Q: The target is an SCP orthologue domain-containing protein from bacteria, and the binder is an antibody Fv.

Target: MPARLKVLTAAELESADTKARVKHYLAVLETRAPGKSVEVRVPPFAAVQAIPGVRHTRGTPPAVVETDAETWLAVATGRTTWAEAVDSGKVAASGERTDLTPYLPLTEGTAP

Starting Fv: VH: QITLKESGPTLVKPTQTLTLTCTFSGFSPGDKVRDGSWIRQPPGKALEWLASIIWNNQVFYNPSLKSRLTVTKDTSKNQVVLTMTNMDPVDTATYYCARRDMISFGYWGQGTLVTVSS VL: DIQMTQSPSSLSTSVGDRVTITCRASQDIEENLAWYQQKPGKAPKLLIYDADRLQSGVASRFSGSGSGTDFTFTISSLQPEDVATYFCQQTDDLPWTFGQGTKLEIK

A model of the two together, with the target as the first chain:
């Protein structure tokens, strides 16, 4: 079975549209930090569960990160730091382990 | 457990505006509604996605209906509201509110049948 | 818009039988597909997401498979309570679209 979200090759990424780029970096995060403790959402394109820790299955997930595509791509590529994105209100984060700083940028070692 | 309930009129006349409210309940203390979606189902037909509102109040509309739809969210009341203008008998359907679990609709209200008739 | 075509439109089979329903997307949607069960007068219930992942609280006799354009939903051993209409939904691109449904009955 292929991975849930595909990690694109460099050539595929170069020609990818916004949706494909969003999915690519979510796939890199999922690969780099496997787990089910944090739901990372980039509406309307995609969401993944990532980050090691205790998965919470009652009601809403206990830890959620939400952002838009522009902001996600900016933090994923290192154009904006996680701290800057959170401080500017472009990321909504609630719950434990939602600081993604240790995993960013996602471009270093982009091909697993 | 999170539950959703639709409320509003069940009968409207052609050309009237429909307003439906989805009320979310069962959140953990301190949690508020983040996103909501409206989906309808004409009798005996497939589901049709109408709109979704996300955490920052941006709304995505079905392009085929965009000119007739408005969706708003009131986080203090845990409500998502659909307004649909210029109703026509073809708009007769069961209207559901729903909430995504990841990218799929994991939570649904029970639905409300709205009949558009003279 | 991505069109979702389900087959068969209806199916009648016996308790204990294996049930297979297919869904085809008009373009590559990767694994971005969900399956729902809907009983008369009720809201849909999510069974399968991401093509093959079972939703929490759903019986293990339900499964999904596929990628790209062709997807399969299976009930390994039909139970009486599984009488319903089953729908696929693509979650790849807006507008989100649903299959017409497969009505499942017991002989």

Where does the antibody sit?

A: Mainly on the target's strands, around E39, A47, E66 and A92, and on the loop at P43 and P44. VL also reaches the basic residues R4, K19 and K23. Binder residues carry a VH or VL label, unlabelled ones are the target's, and numbering is sequential along each chain. All structures and outcomes here are computed, and none is confirmed by experiment.

Q: VH I54 rests on P43, and VH R99 lies near the similarly charged R41. What do VH I54→W and VH R99→Q do?

A: Predicted affinity falls, and the starting design remains the running best. This candidate has no reliable modelled placement. Tryptophan may be too bulky beside P43, but the swaps cannot be judged separately.

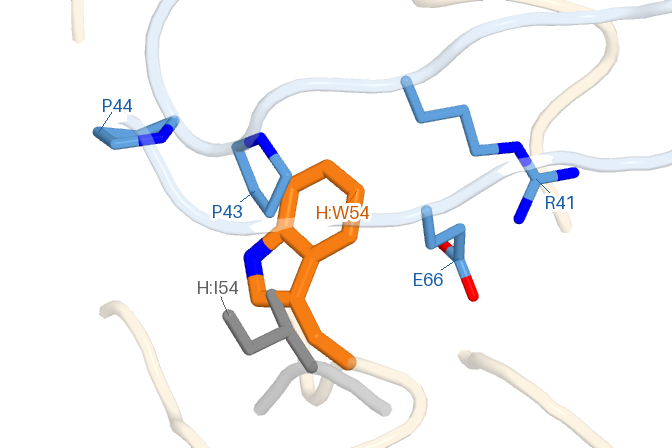
VH I54→W near R41, P43, P44 and E66, with the old side chain gray, the new one orange and target residues blue. Only one of the repeated predictions is pictured each time, with dashes for its possible hydrogen bonds; some don't hold up in repeat predictions, and the text doesn't count them.

Q: VL E30 forms a salt bridge with K23, while VL E31 grazes R4. What about VL E30→D with VL E31→D?

A: Predicted affinity holds steady, and neither is kept. The shorter VL D30 loses the bridge, VL D31 still grazes R4, and VH M102 gains contact with R58. The bridge seems either minor or compensated.

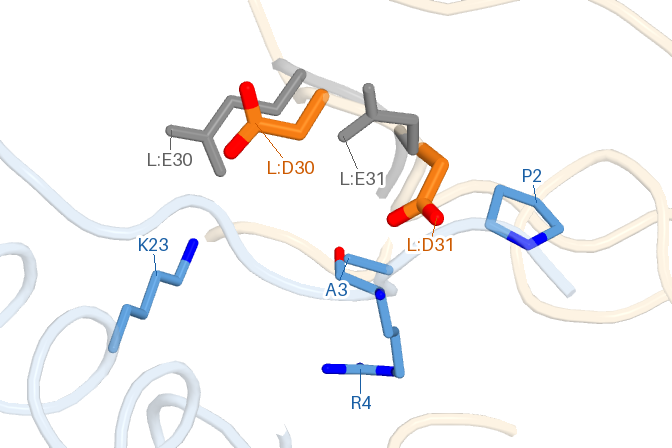
VL E30→D and VL E31→D, with target R4 and K23.

Q: VH W55 lies against E66 and A92. VH M102 makes a backbone hydrogen bond to E39 and touches E39, A47, V48 and Q49. How do VH W55→K and VH M102→L fare?

A: Predicted affinity falls sharply, so both are dropped. No dependable pose emerges. Losing the ring against E66 and A92 is a plausible cause, though branched leucine might also fit poorly.

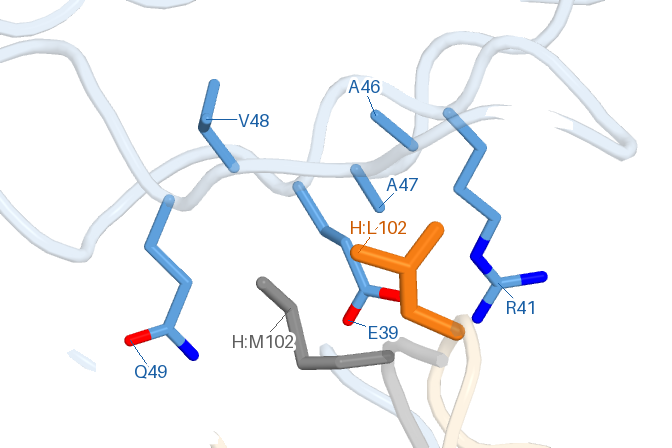
VH M102→L laid onto the earlier design's pose, near E39, A47, V48 and Q49.

Q: And VH M102→K at that same position, with VL D50→Q, where the aspartate only brushes R4?

A: There is a large fall in predicted affinity, and the running best stands. The complex is too uncertain to read contacts from. Lysine could in principle pair with E39, but burying its charge against A47 and V48 may be costly. The VL swap could also contribute.

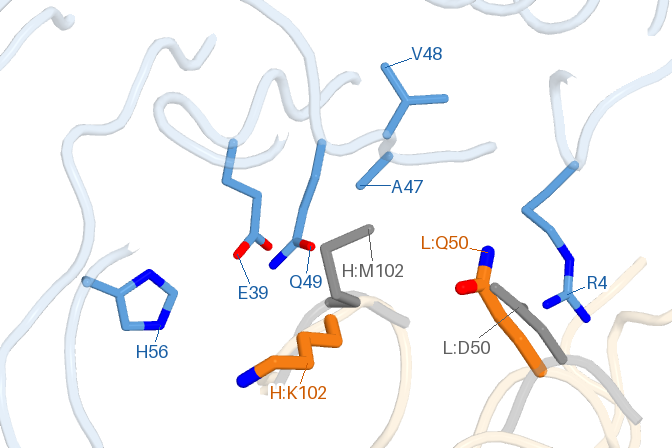
VH M102→K and VL D50→Q, with target R4, E39, A47, V48 and Q49.

Q: VH F60 sits on P44, and VH I103 just reaches A46 and A47. What happens with VH F60→N and VH I103→V?

A: Predicted affinity falls steeply, and the candidate, which lacks a settled pose, is set aside. Aromatic rings pack well on proline, and both swaps remove nonpolar surface, so either could be responsible.

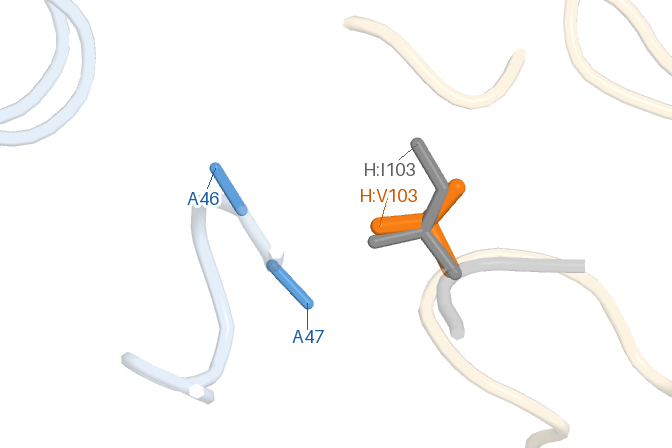
VH I103→V beside target A46 and A47.

Q: VH Y107 hydrogen-bonds to the backbone of G59. What comes of VH Y107→R together with VL D50→E, at the edge of R4?

A: Predicted affinity is about the same, and the starting design stays. VH R107 finds no lasting partner, VL E50 still only skims R4, and VH D101 is no longer close to the like-charged E39. The bond to G59 appears dispensable.

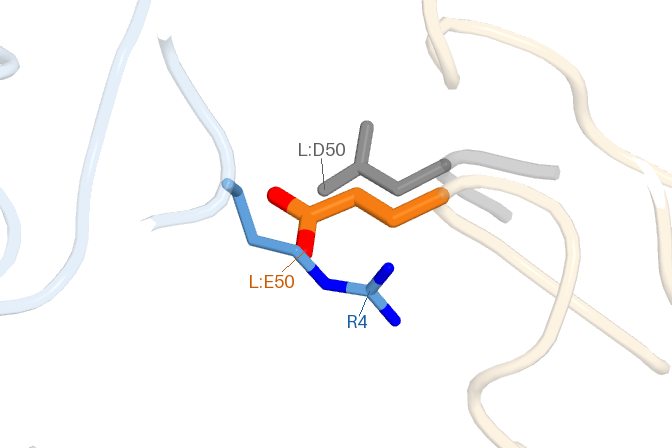
VL D50→E beside target R4.

Q: VH R34 touches V64, forms a salt bridge with E66 and hydrogen-bonds to S94. What if VH R34→M accompanies VH I103→L, next to A46 and A47?

A: Predicted affinity rises, making this the running best. VH M34 has no steady contact, but VH L103 now packs against A46 and A47. The pose shifts, bringing VH V33 onto V64 and A92 and giving VH R100 a backbone hydrogen bond to R41. Leucine's shape may suit the alanines better, or removing the arginine may let the Fv settle differently.

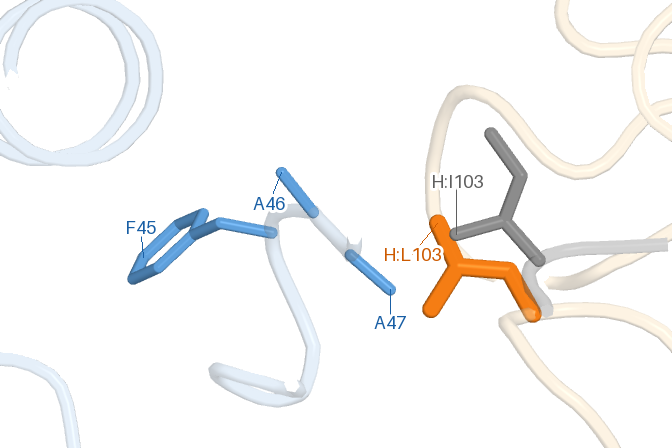
VH I103→L, with target F45, A46 and A47.

Q: With VH L103 on those alanines and VH I54 still on P43, how do VH I54→R and VH L103→P turn out?

A: Predicted affinity falls a long way, and both are discarded. There is no trustworthy pose to inspect. Proline may distort CDR-H3 and give up leucine's packing, while a long, charged arginine may be a poor neighbour for P43.

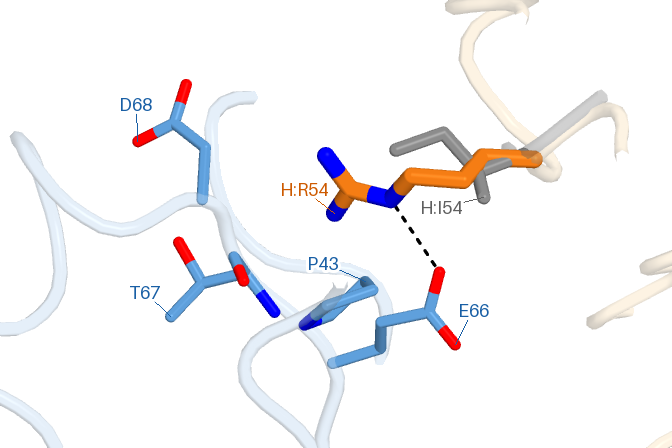
VH I54→R near target P43, E66, T67 and D68.

Q: VH V33 contacts V64, E66 and A92, and VL D92 holds K19 through a salt bridge and a backbone hydrogen bond. What about VH V33→Y with VL D92→S?

A: The fall in predicted affinity is large, so the running best is unchanged. The Fv's placement is unresolved. Tyrosine could overfill the space that valine occupies, and serine cannot make the salt bridge, so either may matter.

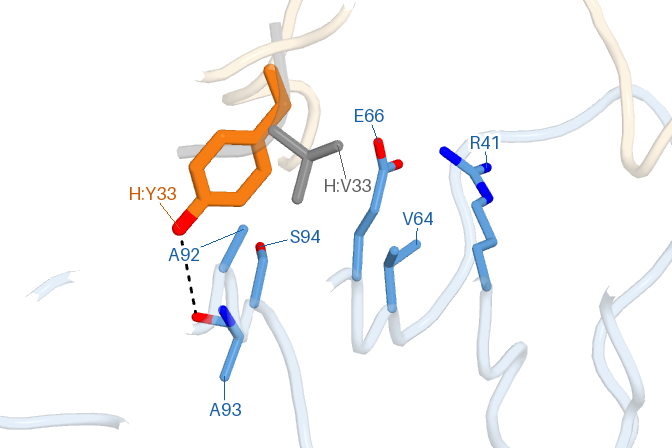
VH V33→Y, with target V64, E66, A92 and S94.

Q: VH W55 now rests against E66, T67 and A92. What does VH W55→H do on its own?

A: Predicted affinity rises, and the swap joins the running best. VH H55 keeps those neighbours and adds backbone and side-chain hydrogen bonds to E66, as well as a bond to the backbone of K90. VH V33 reaches S94 and VH I54 reaches E66, while the hydrogen bonds from VH R100 to R41 and VL S56 to T57 disappear. A smaller, more polar ring probably suits this patch because it can both pack and hydrogen-bond.

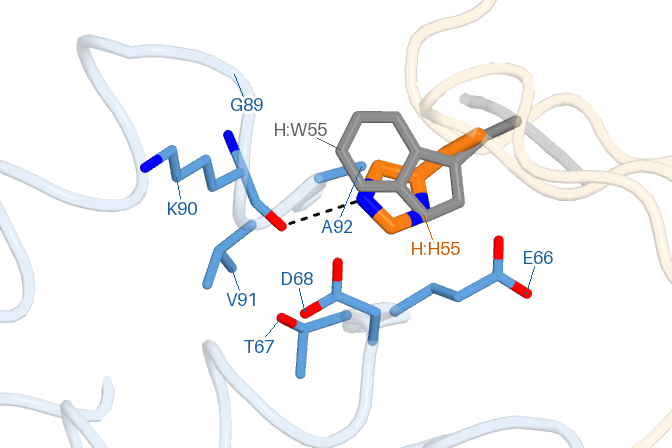
VH W55→H among target E66, T67, K90 and A92.

Q: Suppose that histidine is replaced, as VH H55→V, along with VL N32→Y, where the asparagine lightly touches K23?

A: Predicted affinity falls heavily, and neither swap is carried forward. VH V55 retains the backbone bond to E66 and contact with E66 and A92, but loses its other hydrogen bonds and T67. VL Y32 lies against K23. Among other changes, VH I54 leaves E66 and VL Y49 loses its bond to Q49, while new bonds form to S94 and G59. The missing histidine interactions are a likely cause, although the tyrosine cannot be excluded.

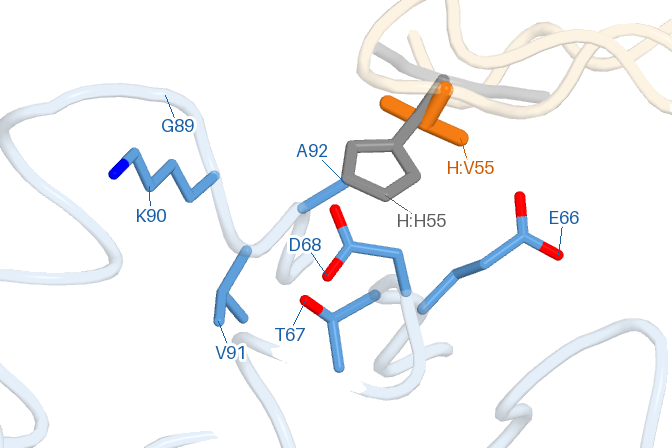
VH H55→V, with target E66, T67, K90 and A92.

Q: In the running best, VH I54 touches P43 and E66, and VH L103 touches P43, A46 and A47. How does VH I54→R fare with VH L103→W?

A: Predicted affinity falls sharply, and the candidate is dropped without a credible pose. Tryptophan may be too large against the alanines. VH I54→R appears in both this pair and the proline pair, so it might account for both falls.

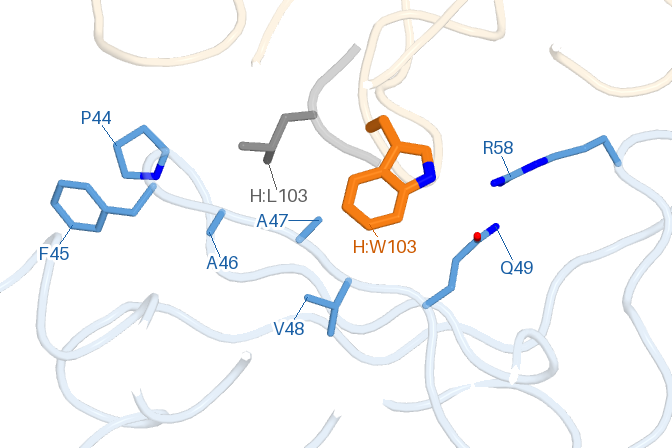
VH L103→W laid onto the earlier design's pose, near P44, F45, A46 and A47.

Q: VH F27 leans on P61, and VL S56 brushes T57. What follows from VH F27→Y and VL S56→V?

A: Predicted affinity hardly moves, and the running best stands. VH Y27 has no stable contact, and VL V56 only skims R55, H56 and T57. VH V33 trades S94 for E66, while VH R100 regains its backbone bond to R41 but lies near its positive charge. Both swapped positions look peripheral.

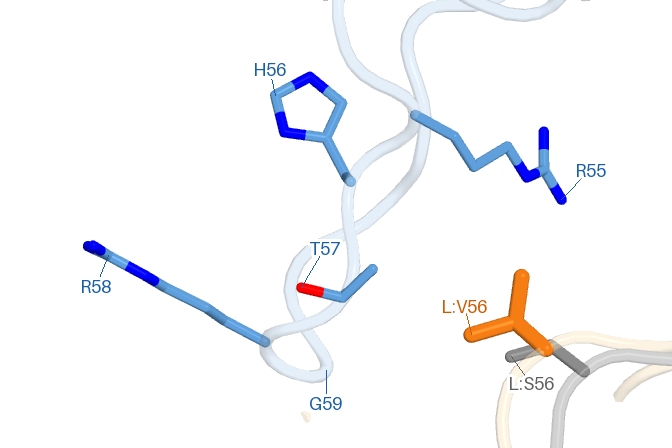
VL S56→V beside target R55, H56 and T57.

Q: VH D101 sits near the acidic E39, and VL R53 near the basic R4. What about VH D101→K and VL R53→Q?

A: Predicted affinity rises, and both enter the running best. VH K101 forms a salt bridge with E39, and VL Q53 hydrogen-bonds to K36. Packing also appears between VH V33 and E66, VL Y49 and Q49, and VL D50 and R4. Each swap replaces a likely repulsion with a favorable contact, though their shares are unknown.

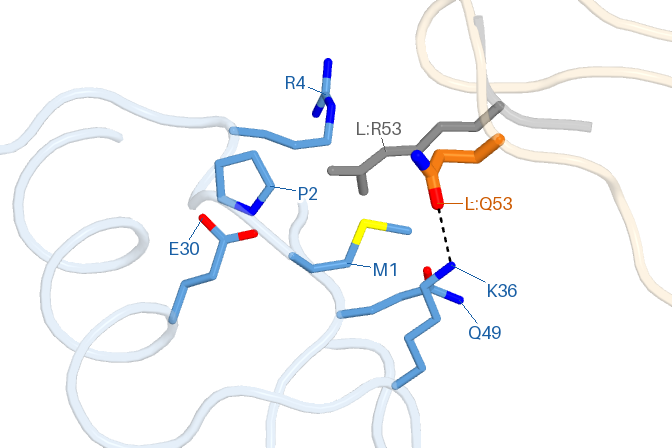
VL R53→Q, with target R4, K36 and Q49.

Q: VH V33 now spans V64, E66, A92, A93 and S94, and VH R100 lies against R41 despite their like charges. What do VH V33→T and VH R100→S do?

A: They leave predicted affinity level and are not kept. VH T33 holds all of those neighbours except E66, VH S100 still touches R41, and VH N56 loses a hydrogen bond to D68. Threonine probably fits because it is shaped like valine, and any relief from repulsion may be offset by the lost contacts.

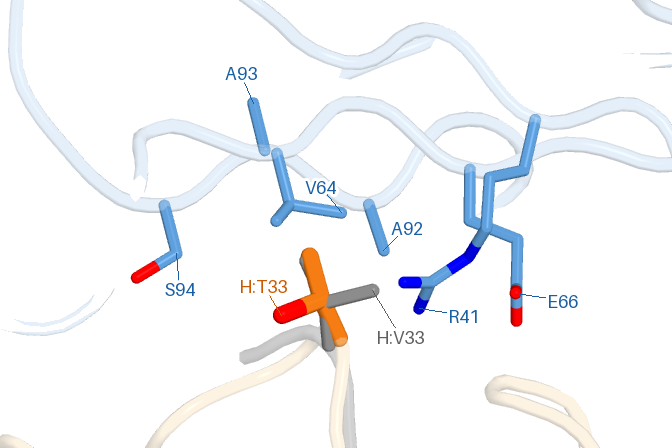
VH V33→T among target V64, E66, A92, A93 and S94.

Q: And VH V33→I in that same patch, with VH M102→S, where methionine still lies along E39, A47, V48 and Q49?

A: Predicted affinity is essentially unchanged, so the running best remains. VH I33 keeps its neighbours apart from A93. VH S102 loses the packing but retains the backbone bond to E39. Backbone bonds appear from VH G30 and VH K32 to S94 and from VH R100 to R41, while VL Y49 loses its bond to Q49. Either these gains compensate, or methionine's side chain matters less than its contacts suggest.

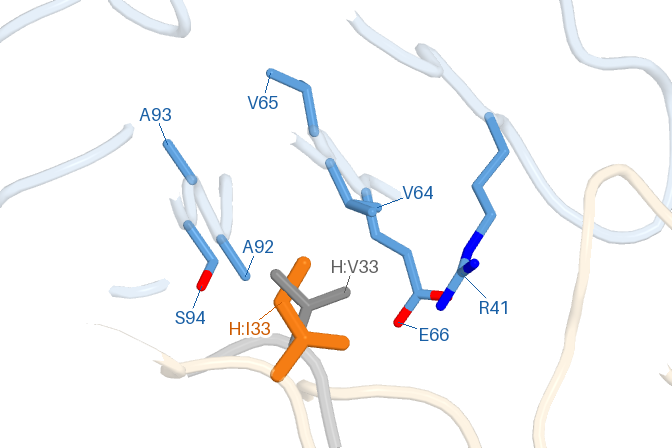
VH V33→I, with target V64, E66, A92 and S94.

Q: VL D50 now packs against R4 and forms a salt bridge with it, and VL W96 rests on P44. How do VL D50→N and VL W96→Y compare?

A: Predicted affinity stays much the same, and neither is adopted. Both new side chains only graze their partners, but VL D52 picks up a salt bridge with R4 and VH R100 meets P43. The nearby aspartate may be standing in for the lost one.

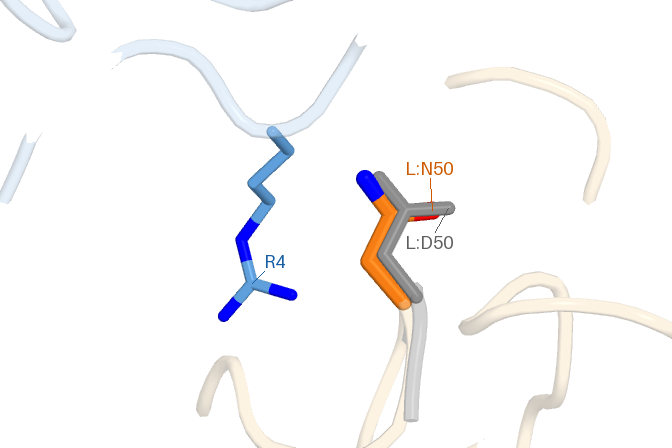
VL D50→N beside target R4.

Q: Which design ranks highest overall?

A: The one carrying VH R34→M, VH W55→H, VH D101→K, VH I103→L and VL R53→Q. Its predicted affinity is far above that of the start, and its interface is modelled with confidence.

Its sequence: VH: QITLKESGPTLVKPTQTLTLTCTFSGFSPGDKVMDGSWIRQPPGKALEWLASIIHNNQVFYNPSLKSRLTVTKDTSKNQVVLTMTNMDPVDTATYYCARRKMLSFGYWGQGTLVTVSS VL: DIQMTQSPSSLSTSVGDRVTITCRASQDIEENLAWYQQKPGKAPKLLIYDADQLQSGVASRFSGSGSGTDFTFTISSLQPEDVATYFCQQTDDLPWTFGQGTKLEIK

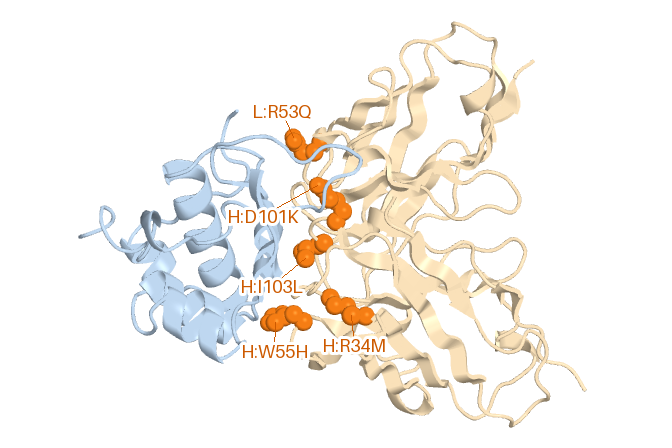
The whole final complex, with the target pale blue, the binder pale orange and side chains that differ from the start as orange spheres.

Q: What does this target want from a binder?

A: The predictions favor moderately sized nonpolar side chains at the centre: VH L103 on P43, A46 and A47, VH I54 on P43, and VH V33 between V64 and A92, where threonine and isoleucine also seem tolerated. VH F60 supplies a ring against the prolines. Histidine at VH 55, bonding to E66 and K90, has the clearest support, since its swap is the only one made alone.

Around that centre they favor complementary partners: VH K101 for E39, neutral VL Q53 near R4 and K36, and acids such as VH D35 for R41 and VL D92 for K19. VH 102 makes its backbone bond to E39 as either methionine or serine, and the outer contacts with K23, G59 and P61 appear more forgiving.

They disfavor candidates with large residues at VH 33 or VH 54, lysine or valine at VH 55, asparagine at VH 60, leucine or lysine at VH 102, valine, proline or tryptophan at VH 103, or serine at VL 92. Each of those comes paired with another swap, so none is shown to be harmful on its own.